The starting design was an antibody Fv directed at a DRTGG domain-containing protein. What follows reports computed structures and computed shifts in binding, none of them measured.

Target: MRFPDISSCLECEEYHRGEAYESAVVEYVTAGDLMSEVLVFDKENLLLITALNSEQTLRTAHVVDALGVVLVNGKRPSDAMIKLASEMGISLLSTKKTLFDTCVALHYLISKAECGA

Starting design: VH: DVQLQESGPSLVKPSQTLSLTCSVTGDSLTNSSKSWIRKFPGNRLEYMGYVKTNGATYYNPSLKSRISITRDTSKNQYYLDLNSVTTEDTATYYCANHPGRYWGQGTLVTVSA VL: DIVLTQSPATLSVTPGNSVSLSCRASQSIGNFLHWYQQKSHESPRLLIKAATSRESGIPSRFSGSGSGTDFTLSINSVETEDFGMYFCQQKWDQHSTFGGGTKLEIK

A model of the two together, with the target as the first chain:
């Protein structure tokens, strides 16, 4: 999966595009709000899906070397979060979808099924 | 299995550029961030910088004027260049991956006239 | 820079006894602290990530605790293979830093 397809599929608001946004390949997705469980995740080319709208989310994403973060439930990140995402080179997106619906949509995208336009 | 291996000169003269190569096997440079760390005599560790999977770099501010980290994804190698070295740059240099699980063996670089 | 102060600098212990190693940060870093072991002639080995999460393959006698500014690495029933250097590292900032280390040696 690539970020333009993810953004289109999830109808995202894009708050920061990480470097090489269009060419980066997301290979794993983790979803959850308990950052202590995310921090121990050991997968590469990771996308983090969460309702946790805080700077902690970006610092966790940085430690686990995530390519990006999608905030669910229409959450709007603060200016401080956007600045942190920019400094860390992490894509920061938001979707109005719930956590479950976001995961389902990305599952179809991973399986090469297209999301409905 | 993932392996990282440092290579380069063990002796560099003051004012020259220290150039090291990290060869990576069992992993791709596009799969995780790669970093350089050095250990000074007396056991002090210093984080030098990293290159992310998308090619973006970060450098330690104390080294920012002298350091360059580059990569060649076709060779699965990444590089450290440290310009204008002094005897204070004598250290064991390590390459490592994120999250810091895999490190090279380290290579001692001595800066001496 | 975020300064990590490790204490004591050297800790002598008889095998079988338990020890605690301290790492103190100059500002709050949440739980973004990692612990490493480095034995002679070896590269650093990751022990604990995120202050409390033991890395795969690390013996259960190693445990981490703390958050904010004060962190502890505990070793229950020290074994002879545990002697060496221990470092803490913060990843709160892009500019990651290490503590000065604690040398664990046989009493």
């Amino acid at each position: 999966m690539r970020f333009p397809d993810i953004s289109s599929c999830l109808e995202c608001e894009e708050y920061h595009r990480g470097e090489a946004y269009e060419s980066a390949v997301v290979e794993y997705v983790t979803a959850g709000d308990l950052m202590s469980e995310v921090l121990v995740f050991d997968k590469e080319n990771l996308l983090l899906i969460t309702a946790l709208n805080s700077e902690q989310t970006l610092r966790t994403a940085h430690v686990v070397d995530a390519l990006g973060v999608v905030l669910v439930n229409g959450k709007r990140p603060s200016d401080a979060m956007i600045k942190l995402a920019s400094e860390m080179g992490i894509s920061l997106l938001s979707t109005k979808k719930t956590l479950f619906d976001t995961c389902v949509a990305l599952h179809y995208l991973i399986s090469k099924a297209e999301c409905g336009a | 299995d993932v392996q990282l291996q440092e290579s380069g000169p063990s002796l560099v003269k003051p004012s020259q550029t220290l150039s090291l190569t990290c060869s990576v096997t069992g992993d791709s440079l596009t799969n995780s961030s790669k970093s350089w760390i050095r250990k000074f005599p007396g056991n002090r560790l210093e984080y030098m910088g990293y290159v992310k999977t998308n090619g973006a770099t970060y450098y330690n501010p104390s080294l920012k004027s002298r350091i360059s980290i580059t990569r060649d994804t076709s060779k699965n190698q990444y590089y450290l260049d440290l310009n204008s070295v002094t005897t204070e740059d004598t250290a064991t240099y390590y390459c490592a991956n994120h999250p810091g699980r895999y490190w090279g063996q380290g290579t001692l670089v001595t800066v001496s006239a | 820079d975020i300064v990590l102060t490790q204490s004591p600098a050297t800790l002598s212990v008889t095998p079988g006894n338990s020890v605690s190693l301290s790492c103190r940060a100059s500002q709050s870093i949440g739980n973004f602290l990692h612990w490493y072991q480095q034995k002679s002639h070896e590269s650093p080995r990751l022990l604990i990530k995120a202050a409390t999460s033991r890395e795969s393959g690390i013996p259960s006698r190693f445990s981490g605790s703390g958050s904010g500014t004060d962190f502890t690495l505990s070793i229950n029933s020290v074994e002879t293979e545990d002697f060496g250097m221990y470092f803490c590292q913060q990843k709160w900032d892009q500019h990651s830093t290490f503590g000065g280390g604690t040398k664990l040696e046989i009493k």

Numbering runs sequentially along each chain. Binder residues carry VH or VL, and all others belong to the target.

VL lay against a helical surface, with VL Phe32 touching Leu39, Arg59, Thr60 and Val63. VH Tyr50 rested on His62, while VH Ser33 and VH Lys52 made polar contacts with Asp65 in the adjoining loop. Further out, VH faced the acidic loop residues Glu19, Asp42 and Glu44.

## Step 1: VH His98→Phe

VH His98→Phe, in CDR-H3, was predicted to strengthen binding and became the current lead. The histidine had hydrogen-bonded to the Val63 backbone and touched Val63, Val64 and Asp65. Phenylalanine lay against His62 and Asp65 instead, and VH Asn31 made added contact with Asn45. Burying a nonpolar ring probably outweighed the lost bond.

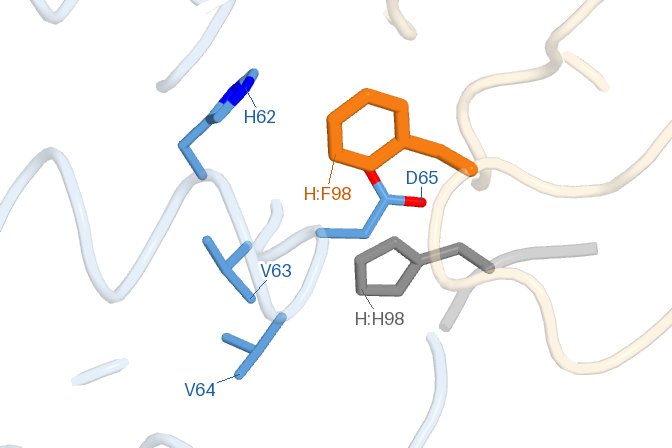
VH His98→Phe, with the old side chain gray, the new one orange, and target His62, Val63, Val64 and Asp65 blue. Only one of the repeated predictions is pictured each time, with dashes for its possible hydrogen bonds; the discussion ignores those that don't recur across predictions.

## Step 2: VH Tyr50→Ser

VH Tyr50→Ser, in CDR-H2, underperformed the current lead badly in silico. Tyrosine had covered His62, which a small serine could hardly do. The variant could not be docked reliably, so that explanation remained an inference.

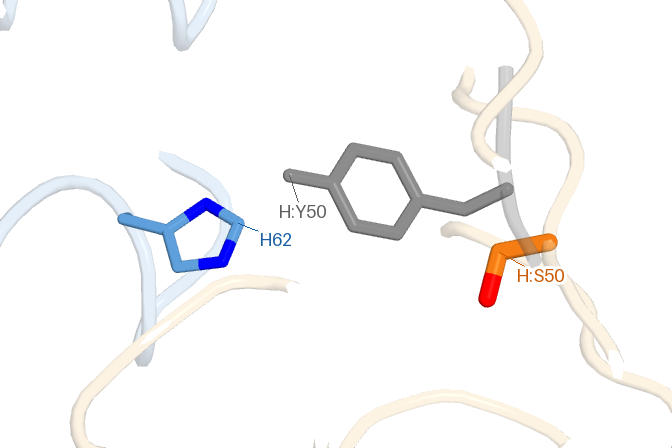
VH Tyr50→Ser beside target His62.

## Step 3: VL Ser53→Met

VL Ser53→Met, in CDR-L2, left predicted binding about level and was set aside. Both side chains touched Val40, but with methionine present, VL Lys49 lost its contact with Val40 and its hydrogen bond to that backbone. The longer side chain may simply have replaced its neighbour's contribution.

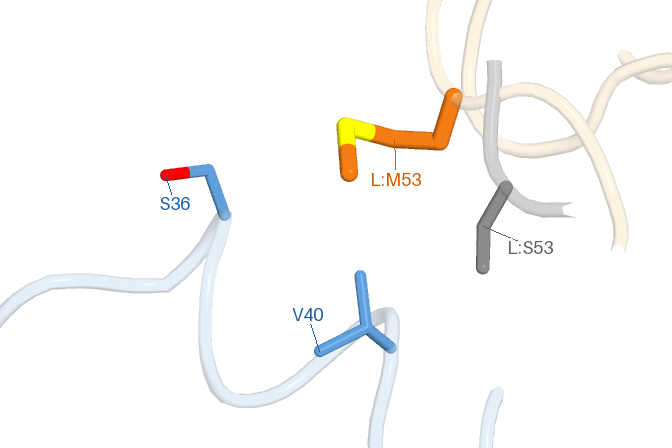
VL Ser53→Met near target Ser36 and Val40.

## Step 4: VH Arg101→His

VH Arg101→His, in CDR-H3, was comparable to the current lead by the score and was not kept. In the lead, arginine touched Asp42 and formed a salt bridge with Glu44. Histidine only grazed Asp42, and VL Ser53 came away from Val40. Such a peripheral ion pair may be worth little when water competes for it.

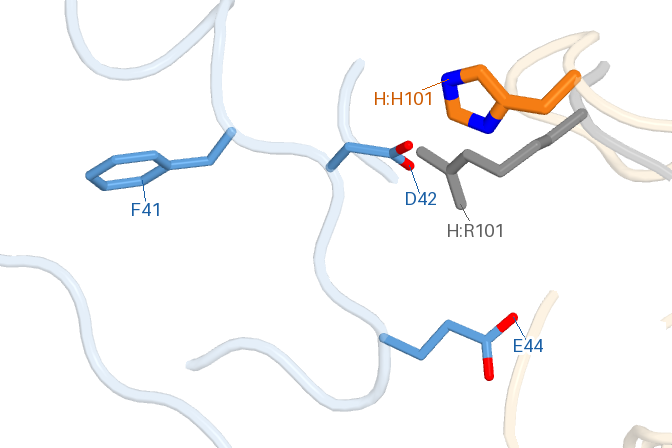
VH Arg101→His with target Phe41, Asp42 and Glu44.

## Step 5: VH Tyr50→Asn

VH Tyr50→Asn was predicted to weaken binding sharply and was dropped. As with serine, no trustworthy model of the complex emerged. The two results suggested that a smaller polar group could not replace the aromatic ring against His62.

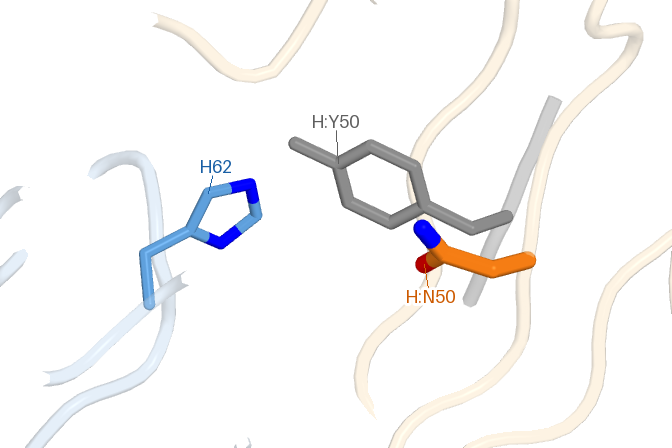
VH Tyr50→Asn next to target His62.

## Step 6: VH Ser33→Ala

VH Ser33→Ala, in CDR-H1, was inferior by the score and was discarded. Serine had hydrogen-bonded to Asp65 through both side chain and backbone, whereas alanine kept neither bond. VL Lys49 also lost its bond to the Val40 backbone. Removing the hydroxyl probably left the Asp65 carboxylate short of partners.

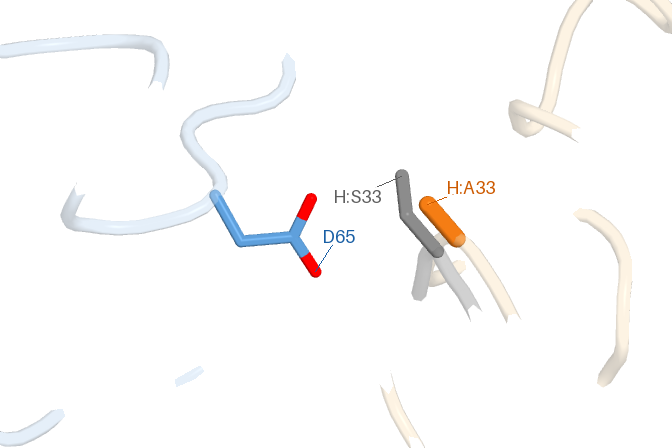
VH Ser33→Ala facing target Asp65.

## Step 7: VL Lys91→Val

VL Lys91→Val, in CDR-L3, outperformed the current lead in silico and replaced it. Lysine had scarcely reached Val63, but valine settled against it, as did VH Phe98. VH Tyr50 gained a hydrogen bond to His62, VL Glu55 no longer crowded the like-charged Asp42, and VH Asn31 lost some contact with Asn45. A compact hydrocarbon probably suited nonpolar Val63 better than a charged amine did.

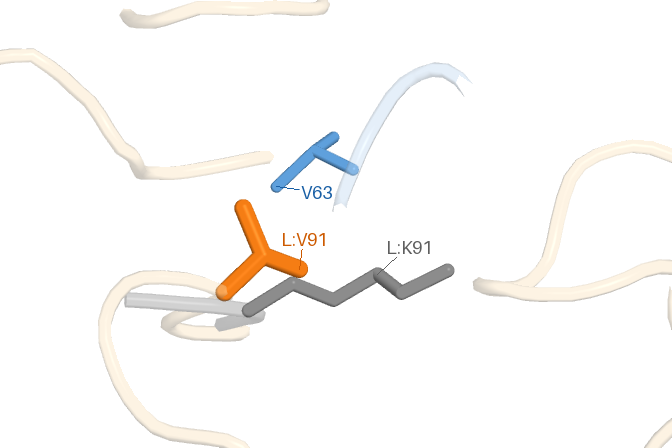
VL Lys91→Val alongside target Val63.

## Step 8: VH Asn54→Gly

With VH Asn54→Gly, in CDR-H2, binding was predicted to strengthen, and the edit joined the current lead. Asparagine had touched Glu19 and hydrogen-bonded to its backbone. Glycine only brushed Glu19 and Ala20, while VH Lys52 gained a bond to His62. These contacts did not clearly explain the gain, though glycine may have eased the loop's turn.

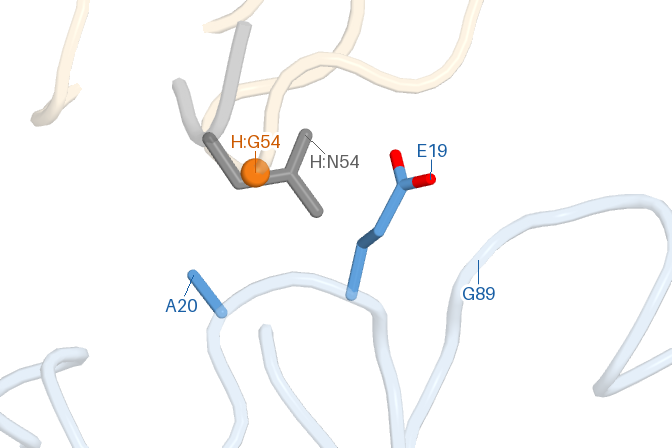
VH Asn54→Gly near target Glu19, Ala20 and Gly89.

## Step 9: VH Lys52→Arg

VH Lys52→Arg, in CDR-H2, performed about equally in silico, so lysine stayed. Arginine kept the salt bridge to Asp65 but lost the bond to His62. It added a salt bridge to Glu19, contact with Met88, and bonds to the Ala66 and Met88 backbones, while VL Gln94 reached His62. The cost of stripping water from these polar groups may have cancelled the extra bonds.

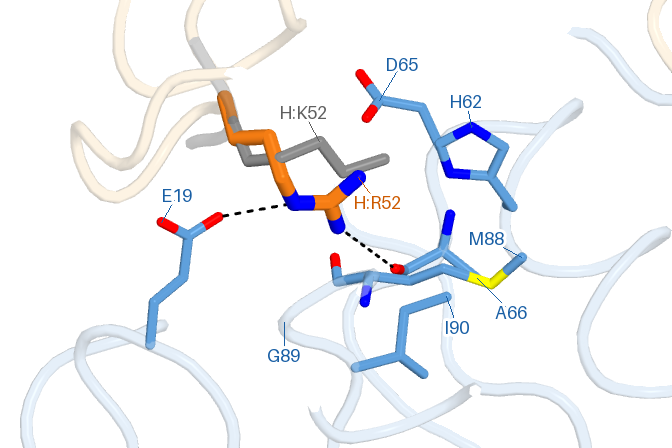
VH Lys52→Arg among target Glu19, His62, Asp65, Ala66 and Met88.

## Step 10: VL Asn31→Gln

VL Asn31→Gln, in CDR-L1, made no real difference to predicted binding and was not adopted. Both amides merely skimmed Ser36 and Leu39, so the extra length found no new partner. VH Ala56 gained contact with Glu19, without evident benefit.

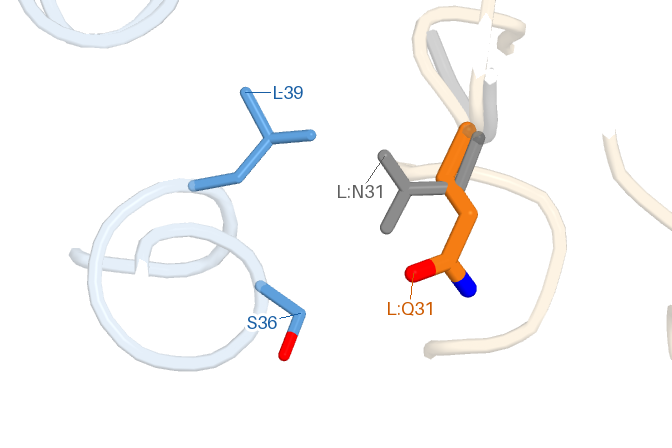
VL Asn31→Gln near target Ser36 and Leu39.

## Step 11: VL Asn31→Thr

VL Asn31→Thr roughly matched the current lead by the score and was left out. Threonine kept only the faint contact with Leu39, losing the one with Ser36. With three side chains faring alike, this edge position appeared to contribute little.

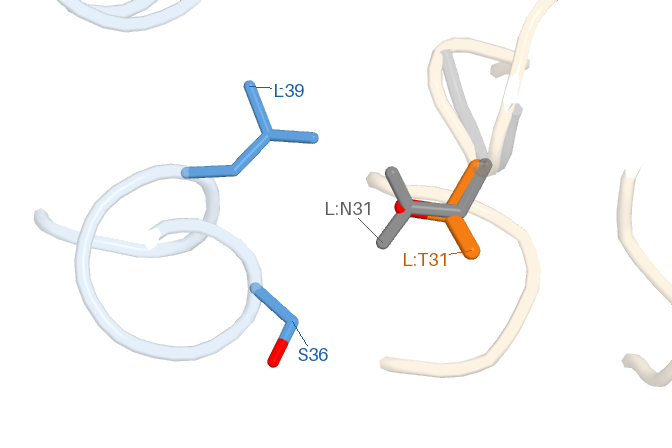
VL Asn31→Thr beside target Ser36 and Leu39.

## Step 12: VH Phe98→Gln

VH Phe98→Gln underperformed in silico, so phenylalanine remained. The ring had lain against His62 and Val63. Glutamine still touched Val63 and hydrogen-bonded to both backbones, while VH Tyr50 lost its bond to His62. Like the original histidine, it offered polar bonds where a nonpolar ring seemed more valuable.

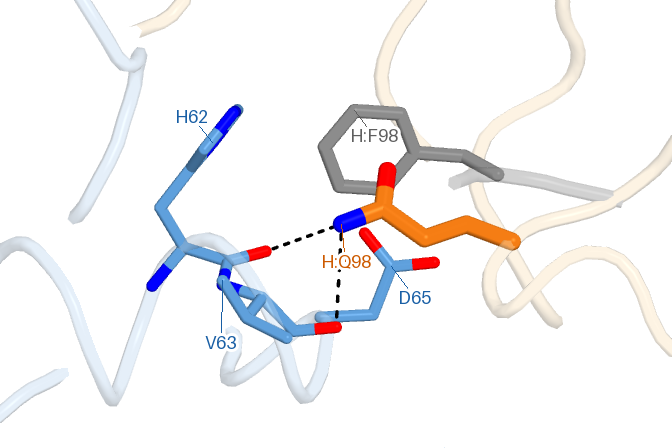
VH Phe98→Gln with target His62, Val63 and Asp65.

## Step 13: VH Thr53→Ser

For VH Thr53→Ser, in CDR-H2, predicted binding was essentially unchanged, and the current lead stood. Threonine had lightly touched Asp65 and Leu67, and serine grazed only Leu67. The bond from VH Tyr50 to His62 also disappeared, suggesting that it mattered less than the ring's contact.

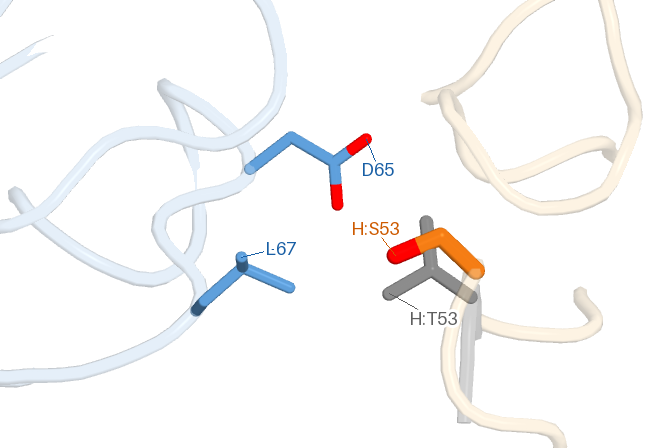
VH Thr53→Ser near target Asp65 and Leu67.

## Step 14: VL Asp93→Ser

VL Asp93→Ser, in CDR-L3, was neutral in silico and was not carried forward. Both residues had only marginal contact with Arg59. Despite its opposite charge, the aspartate had formed no salt bridge, so there was probably little to lose.

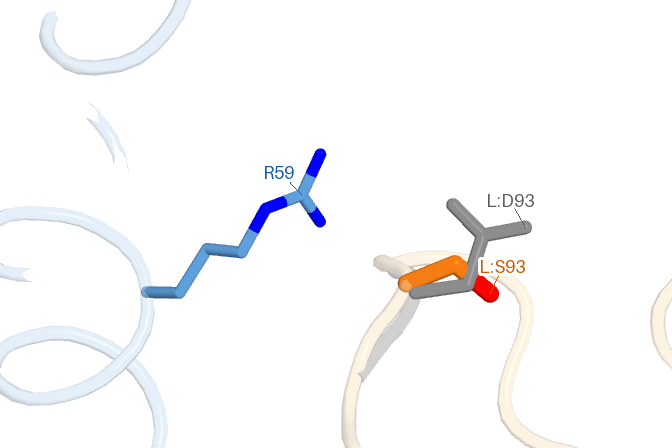
VL Asp93→Ser beside target Arg59.

## Step 15: VL Phe32→His

VL Phe32→His, in CDR-L1, was predicted to weaken binding and was dropped. Histidine still met Leu39, Arg59 and Val63 but lost Thr60. Both VH Tyr50 and VH Lys52 parted from His62, with the lysine moving toward Met88 and Gly89, and VH Ala56 touched Glu19. The smaller, more polar ring probably fitted this largely nonpolar patch less well and unsettled its neighbours.

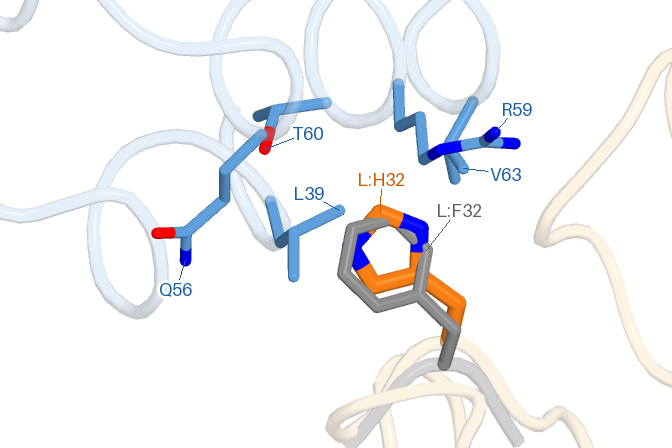
VL Phe32→His against target Leu39, Arg59, Thr60 and Val63.

## Step 16: VH Pro99→Lys

VH Pro99→Lys, in CDR-H3, was superior by the score and became the current lead. Proline had hardly touched Val63. Lysine stretched along Val64 and Asp65, formed a salt bridge with Asp42 and hydrogen-bonded to the Lys43 backbone. Meanwhile VH Lys52 exchanged its links to Asp65 and His62 for contacts with Glu19 and Met88, and VH Tyr50 lost its bond to His62. The new lysine probably helped by combining nonpolar contact along its stem with a well-partnered charge.

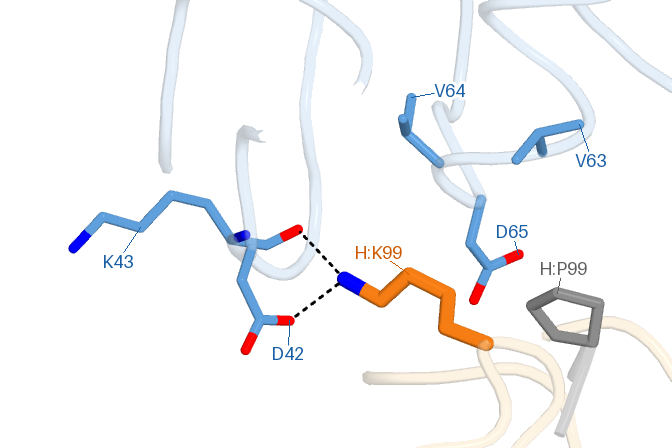
VH Pro99→Lys with target Asp42, Lys43, Val63, Val64 and Asp65.

## Step 17: VH Ser33→Thr

VH Ser33→Thr was about level with the current lead in silico, and serine was retained. Threonine preserved both hydrogen bonds to Asp65. Set beside the alanine result, this pointed to the hydroxyl as the useful feature.

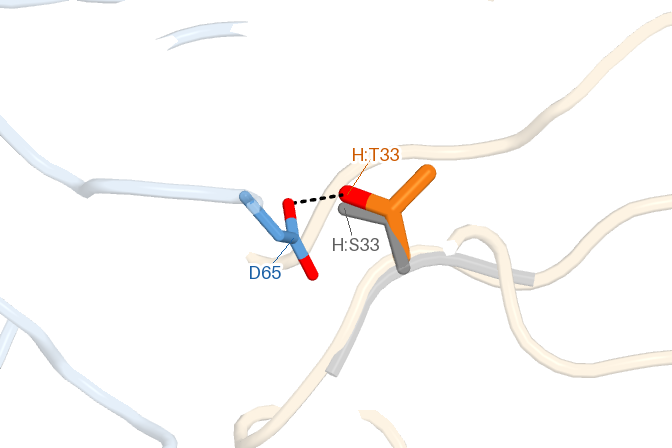
VH Ser33→Thr facing target Asp65.

## Step 18: VH Asn31→His

VH Asn31→His, in CDR-H1, scarcely altered predicted binding and was not kept. Histidine traded a hydrogen bond to Asn45 for one to Glu27 and contact with Glu44. The two polar arrangements seemed to be of similar value.

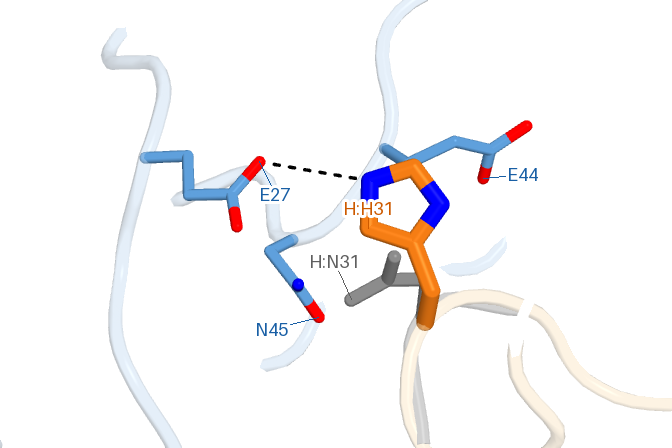
VH Asn31→His near target Glu27, Glu44 and Asn45.

## The final design

The best design carried VH Asn54→Gly, VH His98→Phe, VH Pro99→Lys and VL Lys91→Val. It was far superior to the start by the score, and its interface was modelled with confidence. The backbone from VH Gly54 to VH Ala56 now hydrogen-bonded to Glu19, although VL Glu55 again lay near the like-charged Asp42.

Final design: VH: DVQLQESGPSLVKPSQTLSLTCSVTGDSLTNSSKSWIRKFPGNRLEYMGYVKTGGATYYNPSLKSRISITRDTSKNQYYLDLNSVTTEDTATYYCANFKGRYWGQGTLVTVSA VL: DIVLTQSPATLSVTPGNSVSLSCRASQSIGNFLHWYQQKSHESPRLLIKAATSRESGIPSRFSGSGSGTDFTLSINSVETEDFGMYFCQQVWDQHSTFGGGTKLEIK

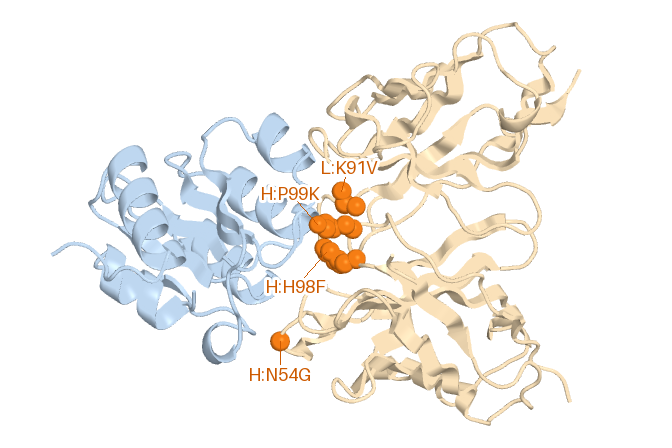
The final complex, with the target pale blue, the binder pale orange, and side chains that differ from the start as orange spheres.

## What the target wants

The predictions favored nonpolar cover over the helical surface around His62 and Val63: aromatic rings at VH Tyr50, VH Phe98 and VL Phe32, with a compact hydrophobic residue at VL Val91. In the surrounding loops, they favored a hydroxyl at VH position 33 for Asp65, a lysine at VH position 99 reaching Asp42, and glycine at VH position 54 beside Glu19. Lysine and arginine served equally at VH position 52, and the edits tried at the rim changed little.

The changes to avoid, by these predictions, were replacing the central rings with smaller polar side chains, above all at VH Tyr50, and removing the hydroxyl that met Asp65. Extra hydrogen bonds or salt bridges alone did not reliably improve predicted binding.